Engineer: How does a nanobody grip a mostly helical patch where acidic and basic side chains sit among greasy ones? The target is an MmcQ/YjbR family DNA-binding protein.

Target sequence: MASAESFTRIAIALPDTVSAPHFDRTAFRVKRIFATLAGDGLSANIKFELDEQEFKCQLAPDLFQAIDNGWGRQGWTTMWLAPATDEDVQAALRMAHGHALGPAKKKR

Starting nanobody: EVQLVESGGGLVQAGESLRLSCAASGSIASARLVGWYRQPPGKQREGVAAINRRGDTMYAESVKGRFAISKANAKNTVYLQMNSLRPEDTAVYYCKVRRGSGWYWGQGTQVTVSS

Structure prediction before any mutation:
């Protein structure tokens, strides 16, 4: 079972990743923030490409839900930690981390 | 436009393997996402596996450890290796490609797994 501790350990292990407080959450970033961990440790928000978000939410709706606002329309997705394995967390963070190493996407 | 043709389906016994192919009429190296979906008899189409531009993979829980998605960019082809097949894997299998702002689907290939 994944936890706030295992989430943080996995995120920090990704190349060039640092953590910092971000309002009431902990943010993880390289060039850009690619994930945040909720203060209560029950969930995280992770940024995927929109097509990846759609696929993950369809495949594992208990683990992933798109945030219901403009953040979600940009790819920000809630991941629930209790139903997740550490392998699920690692796969999600690796995907988001890879996108955050590149240049920022232009607006549509 | 991208046209997609699936092949490799057939009738097999439980426990056997099949390899599905999806040949694309255009380059898949720049495809943002390539995926396999399936439609079991009498059920809605469901996602099976996907691979993004960087090679990151995603799998439905029911197929993890048994199925492997891959792509060969030089051949403009996406593969689904299906091992340890079960009768519940019986479905029409479709590939789907996200290219630019559009989605493209193949015609489907039938996979039937007998007990």

Analyst: It has to cover the nonpolar surface while finding partners for nearby charges. Initially, binder Y37, A50 and M58 lie against target F55, while binder R32 and R98 form salt bridges with target D51. Numbering is sequential along each chain. All structures here, and all verdicts on binding, are computed rather than measured.

Engineer: The starting design is the first incumbent. Does the L33I, R98P variant lose affinity?

Analyst: Yes, predicted affinity falls. In CDR1, I33 reaches target E52 and F55 as well as D51, but binder M58 leaves F55. In CDR3, proline cannot keep R98's salt bridge to D51, a plausible cost.

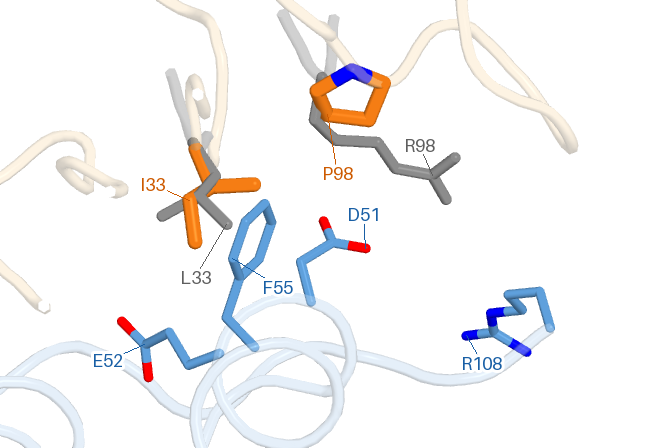
L33I and R98P near target D51, E52 and F55, with old side chains gray, new ones orange and target residues blue. These views use one predicted model apiece and draw its polar contacts as dashes; some don't hold up in repeat predictions, and the text doesn't count them.

Engineer: Does R32H, A50L, N52Y, R54H weaken or strengthen the association?

Analyst: It weakens it greatly in the model, leaving no reliable pose. Besides R32's salt bridge, it puts two CDR2 hydrogen bonds at risk: N52 to target E52, and R54 to the target's M95 backbone.

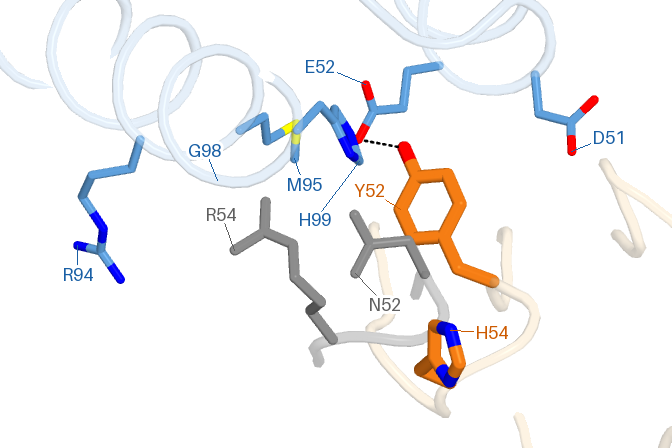
N52Y and R54H beside target E52, M95 and G98.

Engineer: A50W, Y59F, R98K: good idea or bad idea for binding?

Analyst: Bad idea; predicted binding plummets and the placement becomes uncertain. Binder Y59 only grazes target L59, but A50 sits against target F55, where tryptophan may not fit. R98K also alters a salt bridge partner.

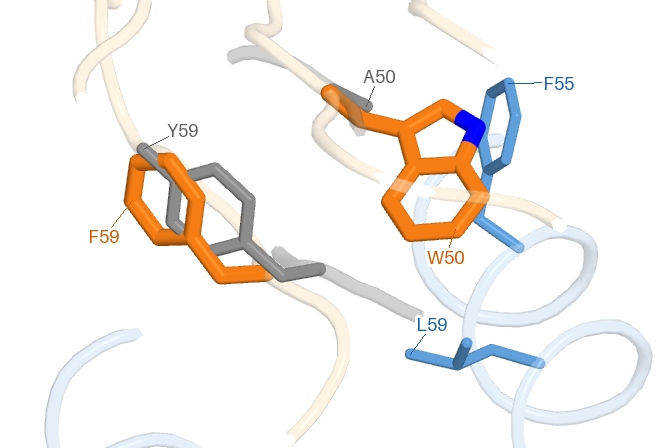
A50W and Y59F with target F55 and L59.

Engineer: Does R32P with M58N cost affinity?

Analyst: Yes, heavily, by prediction, and no convincing complex forms. Binder M58 spans target E52, F55, K56 and M95. Asparagine is shorter and polar, while proline removes R32's charge and constrains CDR1.

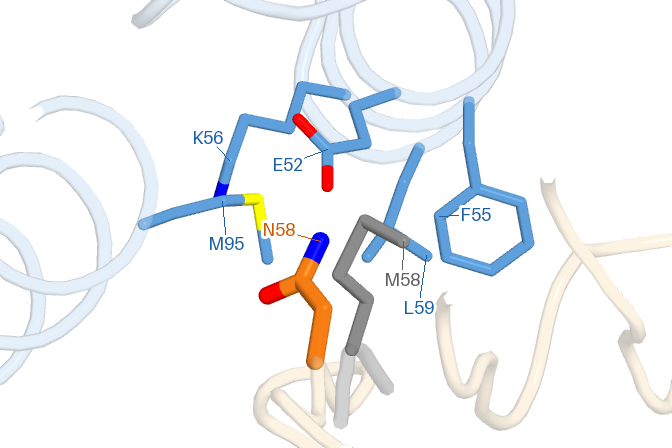
M58N among target E52, F55, K56 and M95.

Engineer: Is the association weaker or stronger with L33R, R54T, M58K, W103E?

Analyst: Far weaker, as modelled, with no trustworthy pose. Binder L33, M58 and W103 all trade nonpolar contacts for charges, and K58 might be repelled by target K56.

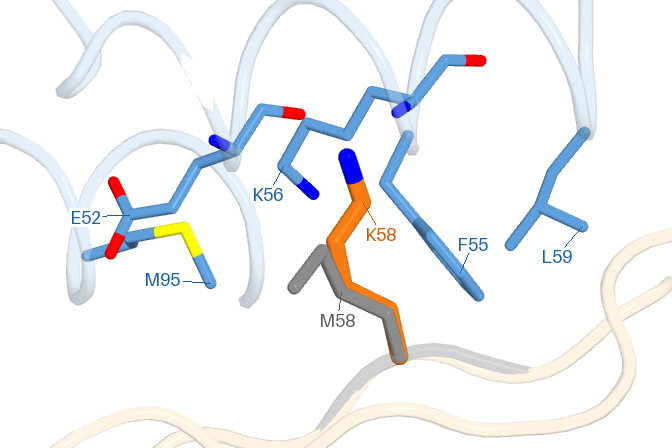
M58K laid onto the incumbent's pose, near target F55 and K56.

Engineer: Is R32K with R54G a good idea?

Analyst: No, computed binding drops. Neither replacement holds a steady contact. Binder position 32 loses its bridge to target D51 despite staying positive, and glycine gives up R54's hold on target M95 and G98.

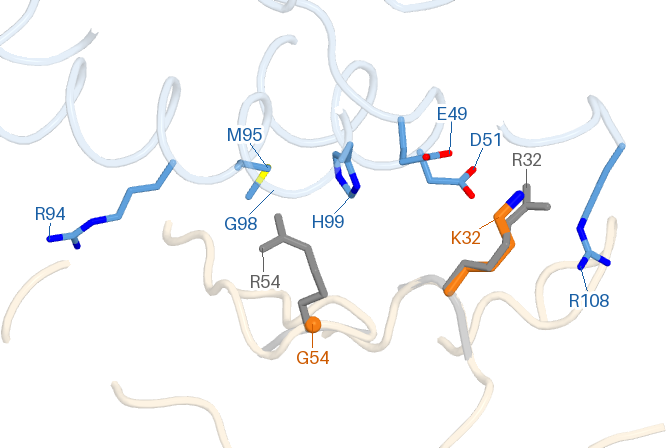
R54G and R32K with target D51, M95 and G98.

Engineer: Does the L33F, S101D variant lose affinity?

Analyst: No, it gains predicted affinity and becomes the incumbent. Leucine rested on target D51 alone; F33 also covers E52 and F55. Binder A60 picks up target L59, although R32 loses its salt bridge. Position 101 makes no lasting contact either way, so the ring is the likelier contributor.

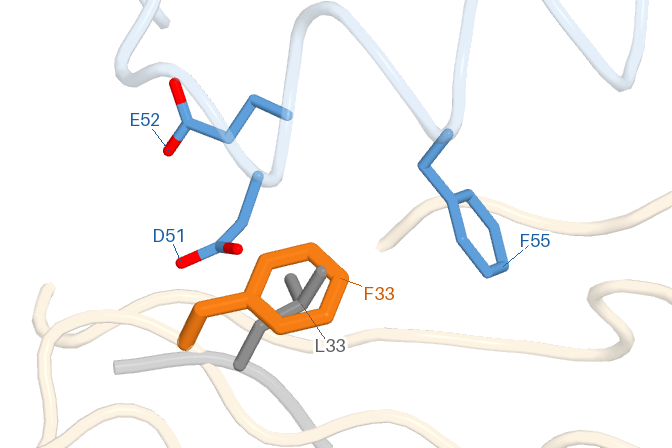
L33F against target D51, E52 and F55.

Engineer: Does R32H, A50L, N52V, R54Q weaken or strengthen that complex?

Analyst: The prediction is much weaker binding, without a dependable pose. Valine cannot make N52's hydrogen bond to target E52, and leucine may crowd target F55, but the four mutations cannot be separated.

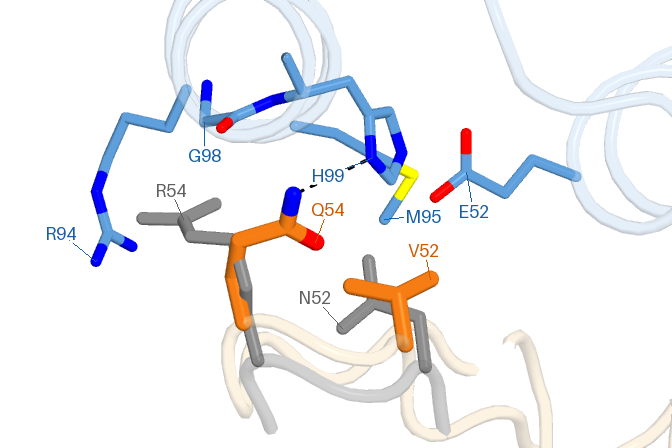
R54Q and N52V near target E52, M95 and G98.

Engineer: F33I with R99I: good or bad for binding?

Analyst: Bad; expected binding falls sharply. I33 touches the same target residues as the ring, and binder position 99 stays out of contact. Binder R32 regains target D51 and W103 meets F55, while M58 loses F55 and A60 loses L59. Branched isoleucine may seat the binder differently, though these contacts hardly explain so large a drop.

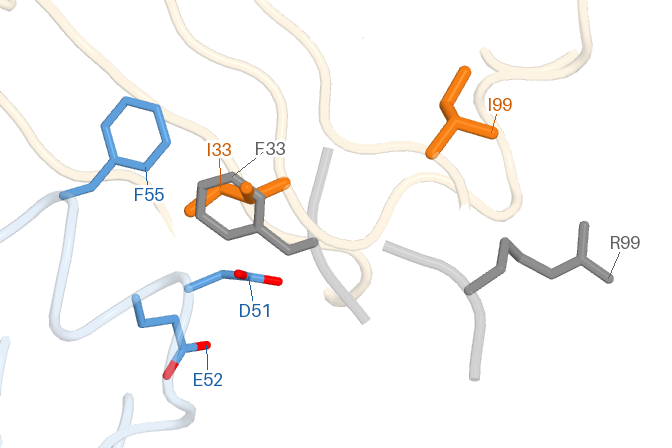
F33I and R99I, with target D51, E52 and F55.

Engineer: Is affinity lost with F33R, W103H?

Analyst: Yes, a large predicted loss, with no settled binding mode. Arginine might seem suited to target D51 and E52, but it replaces a ring that also covers F55. Histidine meanwhile shrinks the binder side chain that W103 lays on D51.

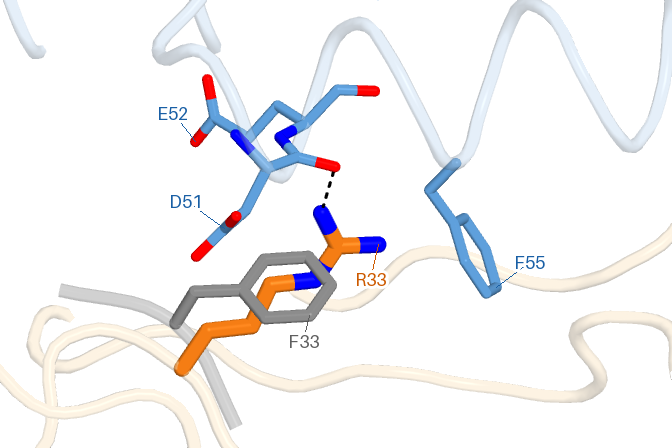
F33R beside target D51, E52 and F55.

Engineer: Does R32K, F33V, A50T, D56V loosen or tighten the association?

Analyst: It loosens it severely in the model, and the pose is unresolved. Two of the binder's contacts with target F55 change together, with 33 shrinking and 50 growing. D56's contact with target M95 is also at stake.

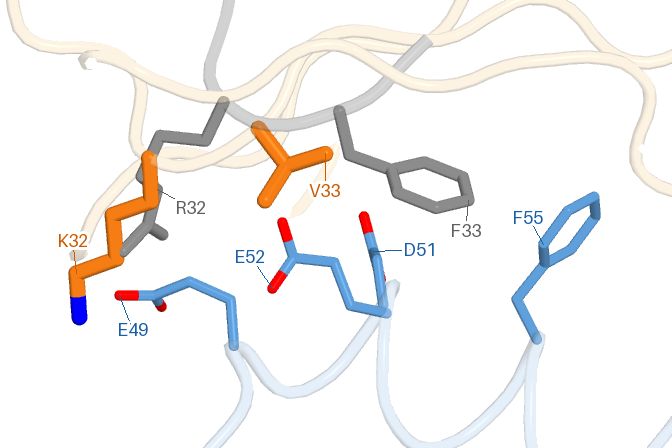
F33V and R32K near target E49, D51 and F55.

Engineer: Good idea or bad: A50S with R98K?

Analyst: Bad idea; computed binding drops steeply. S50 still meets target F55, but K98 pairs with target E49 instead of D51. Binder R54 gains a hydrogen bond to target H97, and A60 leaves L59. Positive charge alone may not replace arginine, though a hydroxyl beside F55 could also hurt.

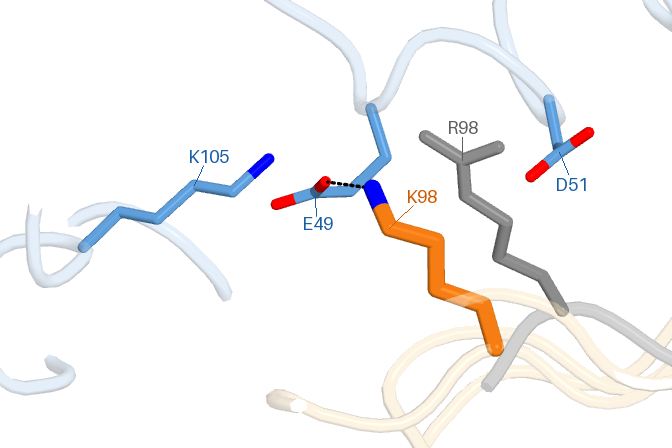
R98K with target E49, D51 and K105.

Engineer: Does the R32H, D56W variant lose affinity?

Analyst: Yes, predicted affinity is far lower. W56 extends from target M95 to G98 and H99, but binder R54 loses G98, suggesting that tryptophan crowds its neighbour. H32 merely brushes target D51, as arginine brushed E49.

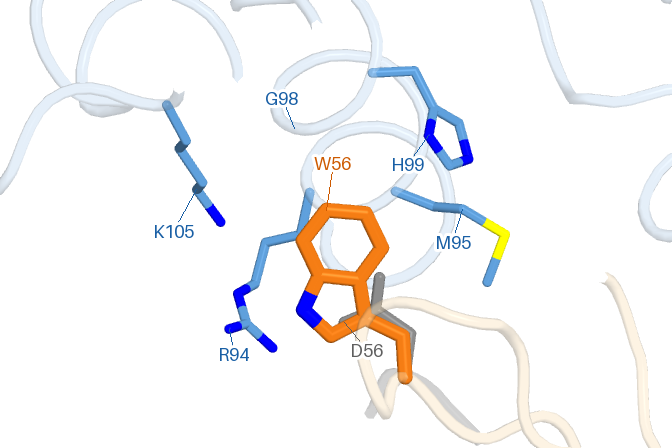
D56W along target M95, G98 and H99.

Engineer: Does A31F with W103A weaken or strengthen the association?

Analyst: It strengthens it, by prediction, giving a new incumbent. Binder position 31 has no steady contact before or after, and A103 gives up tryptophan's packing on target D51. That packing looks dispensable, but the contacts don't explain the gain.

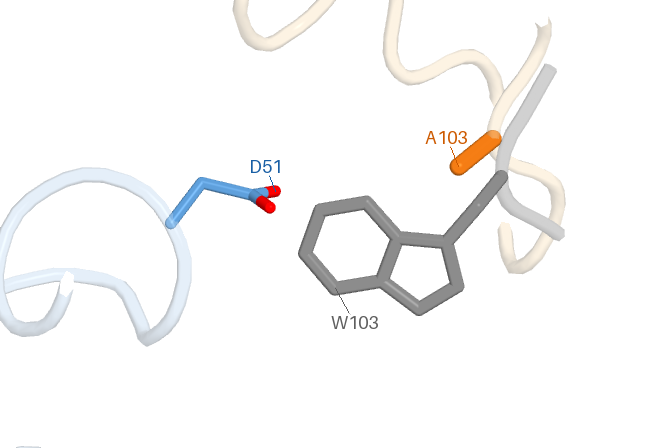
W103A near target D51.

Engineer: R54F, D56L, Y59V, G102D: good idea or bad?

Analyst: Good idea; modelled affinity rises, and all four carry forward. F54 adds target H99 to arginine's G98 contact, and L56 adds target R94 to M95. Binder V59 still only skims target L59, and D102 stays clear. Nonpolar cover of this helix may help, especially replacing a carboxylate beside methionine.

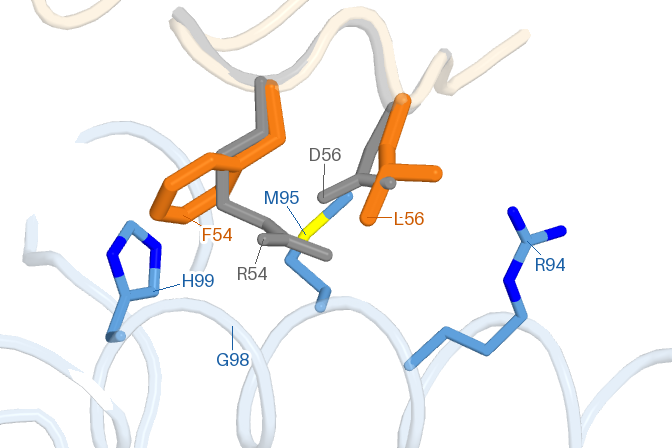
R54F and D56L against target R94, M95, G98 and H99.

Engineer: Does V34A with F54R lose affinity?

Analyst: No, predicted affinity is about the same, and the incumbent stays. Binder R54 exchanges the ring's contact with target H99 for a hydrogen bond to the M95 backbone, keeping G98. Position 34 has no steady contact. Either residue seems acceptable at 54, unless V34A masks a difference.

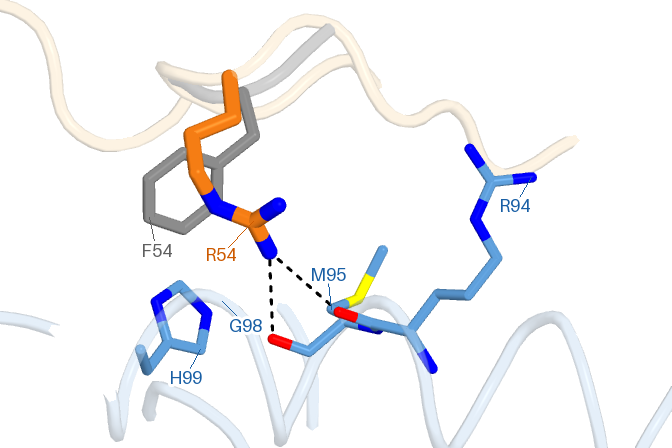
F54R beside target M95, G98 and H99.

Engineer: Does V34A, M58D, R99I weaken or strengthen the association?

Analyst: It strengthens it in the model, and this variant takes over. D58 gives up methionine's contacts with target E52 and M95, keeps F55 and K56, and forms a salt bridge with K56. Binder F33 picks up packing on E52, while positions 34 and 99 stay out of contact. The bridge is a plausible cause, and the earlier asparagine and lysine could not offer it, but no trial isolates it.

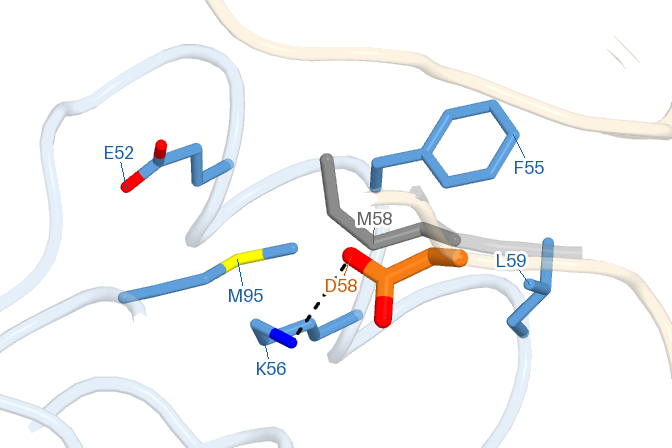
M58D among target E52, F55, K56 and M95.

Engineer: Which design is best overall?

Analyst: That one, with a confidently modelled interface and far better predicted binding than the start.

Final sequence: EVQLVESGGGLVQAGESLRLSCAASGSIASFRFAGWYRQPPGKQREGVAAINRFGLTDVAESVKGRFAISKANAKNTVYLQMNSLRPEDTAVYYCKVRIGDDAYWGQGTQVTVSS

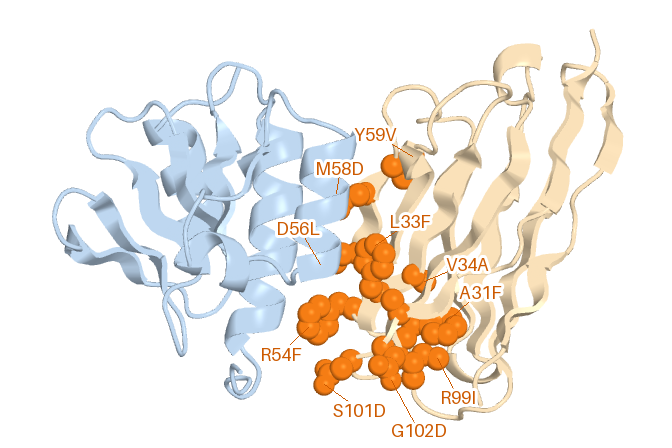
The whole final complex, with the target pale blue, the binder pale orange and side chains that differ from the start as orange spheres.

Engineer: So what does this target want from a binder?

Analyst: The predictions favor surrounding target F55 with aromatic F33 and Y37 and a small A50. Polar partners flank that core: binder R98 bridges target D51, K96 bridges D51 and E54, R32 bridges E49, and D58 bridges K56. Binder N52 hydrogen-bonds to target E52, and the G47 backbone to target Q58, while A60 rests on target L59. Along the target helix from R94 to H99, they favor leucine at binder position 56 and phenylalanine or arginine at 54.

They disfavor variants that replace F33, A50, N52 or R98, or put tryptophan at 56. Every R32 replacement also fares worse. Those mutations all come in combinations, so each warning is an inference.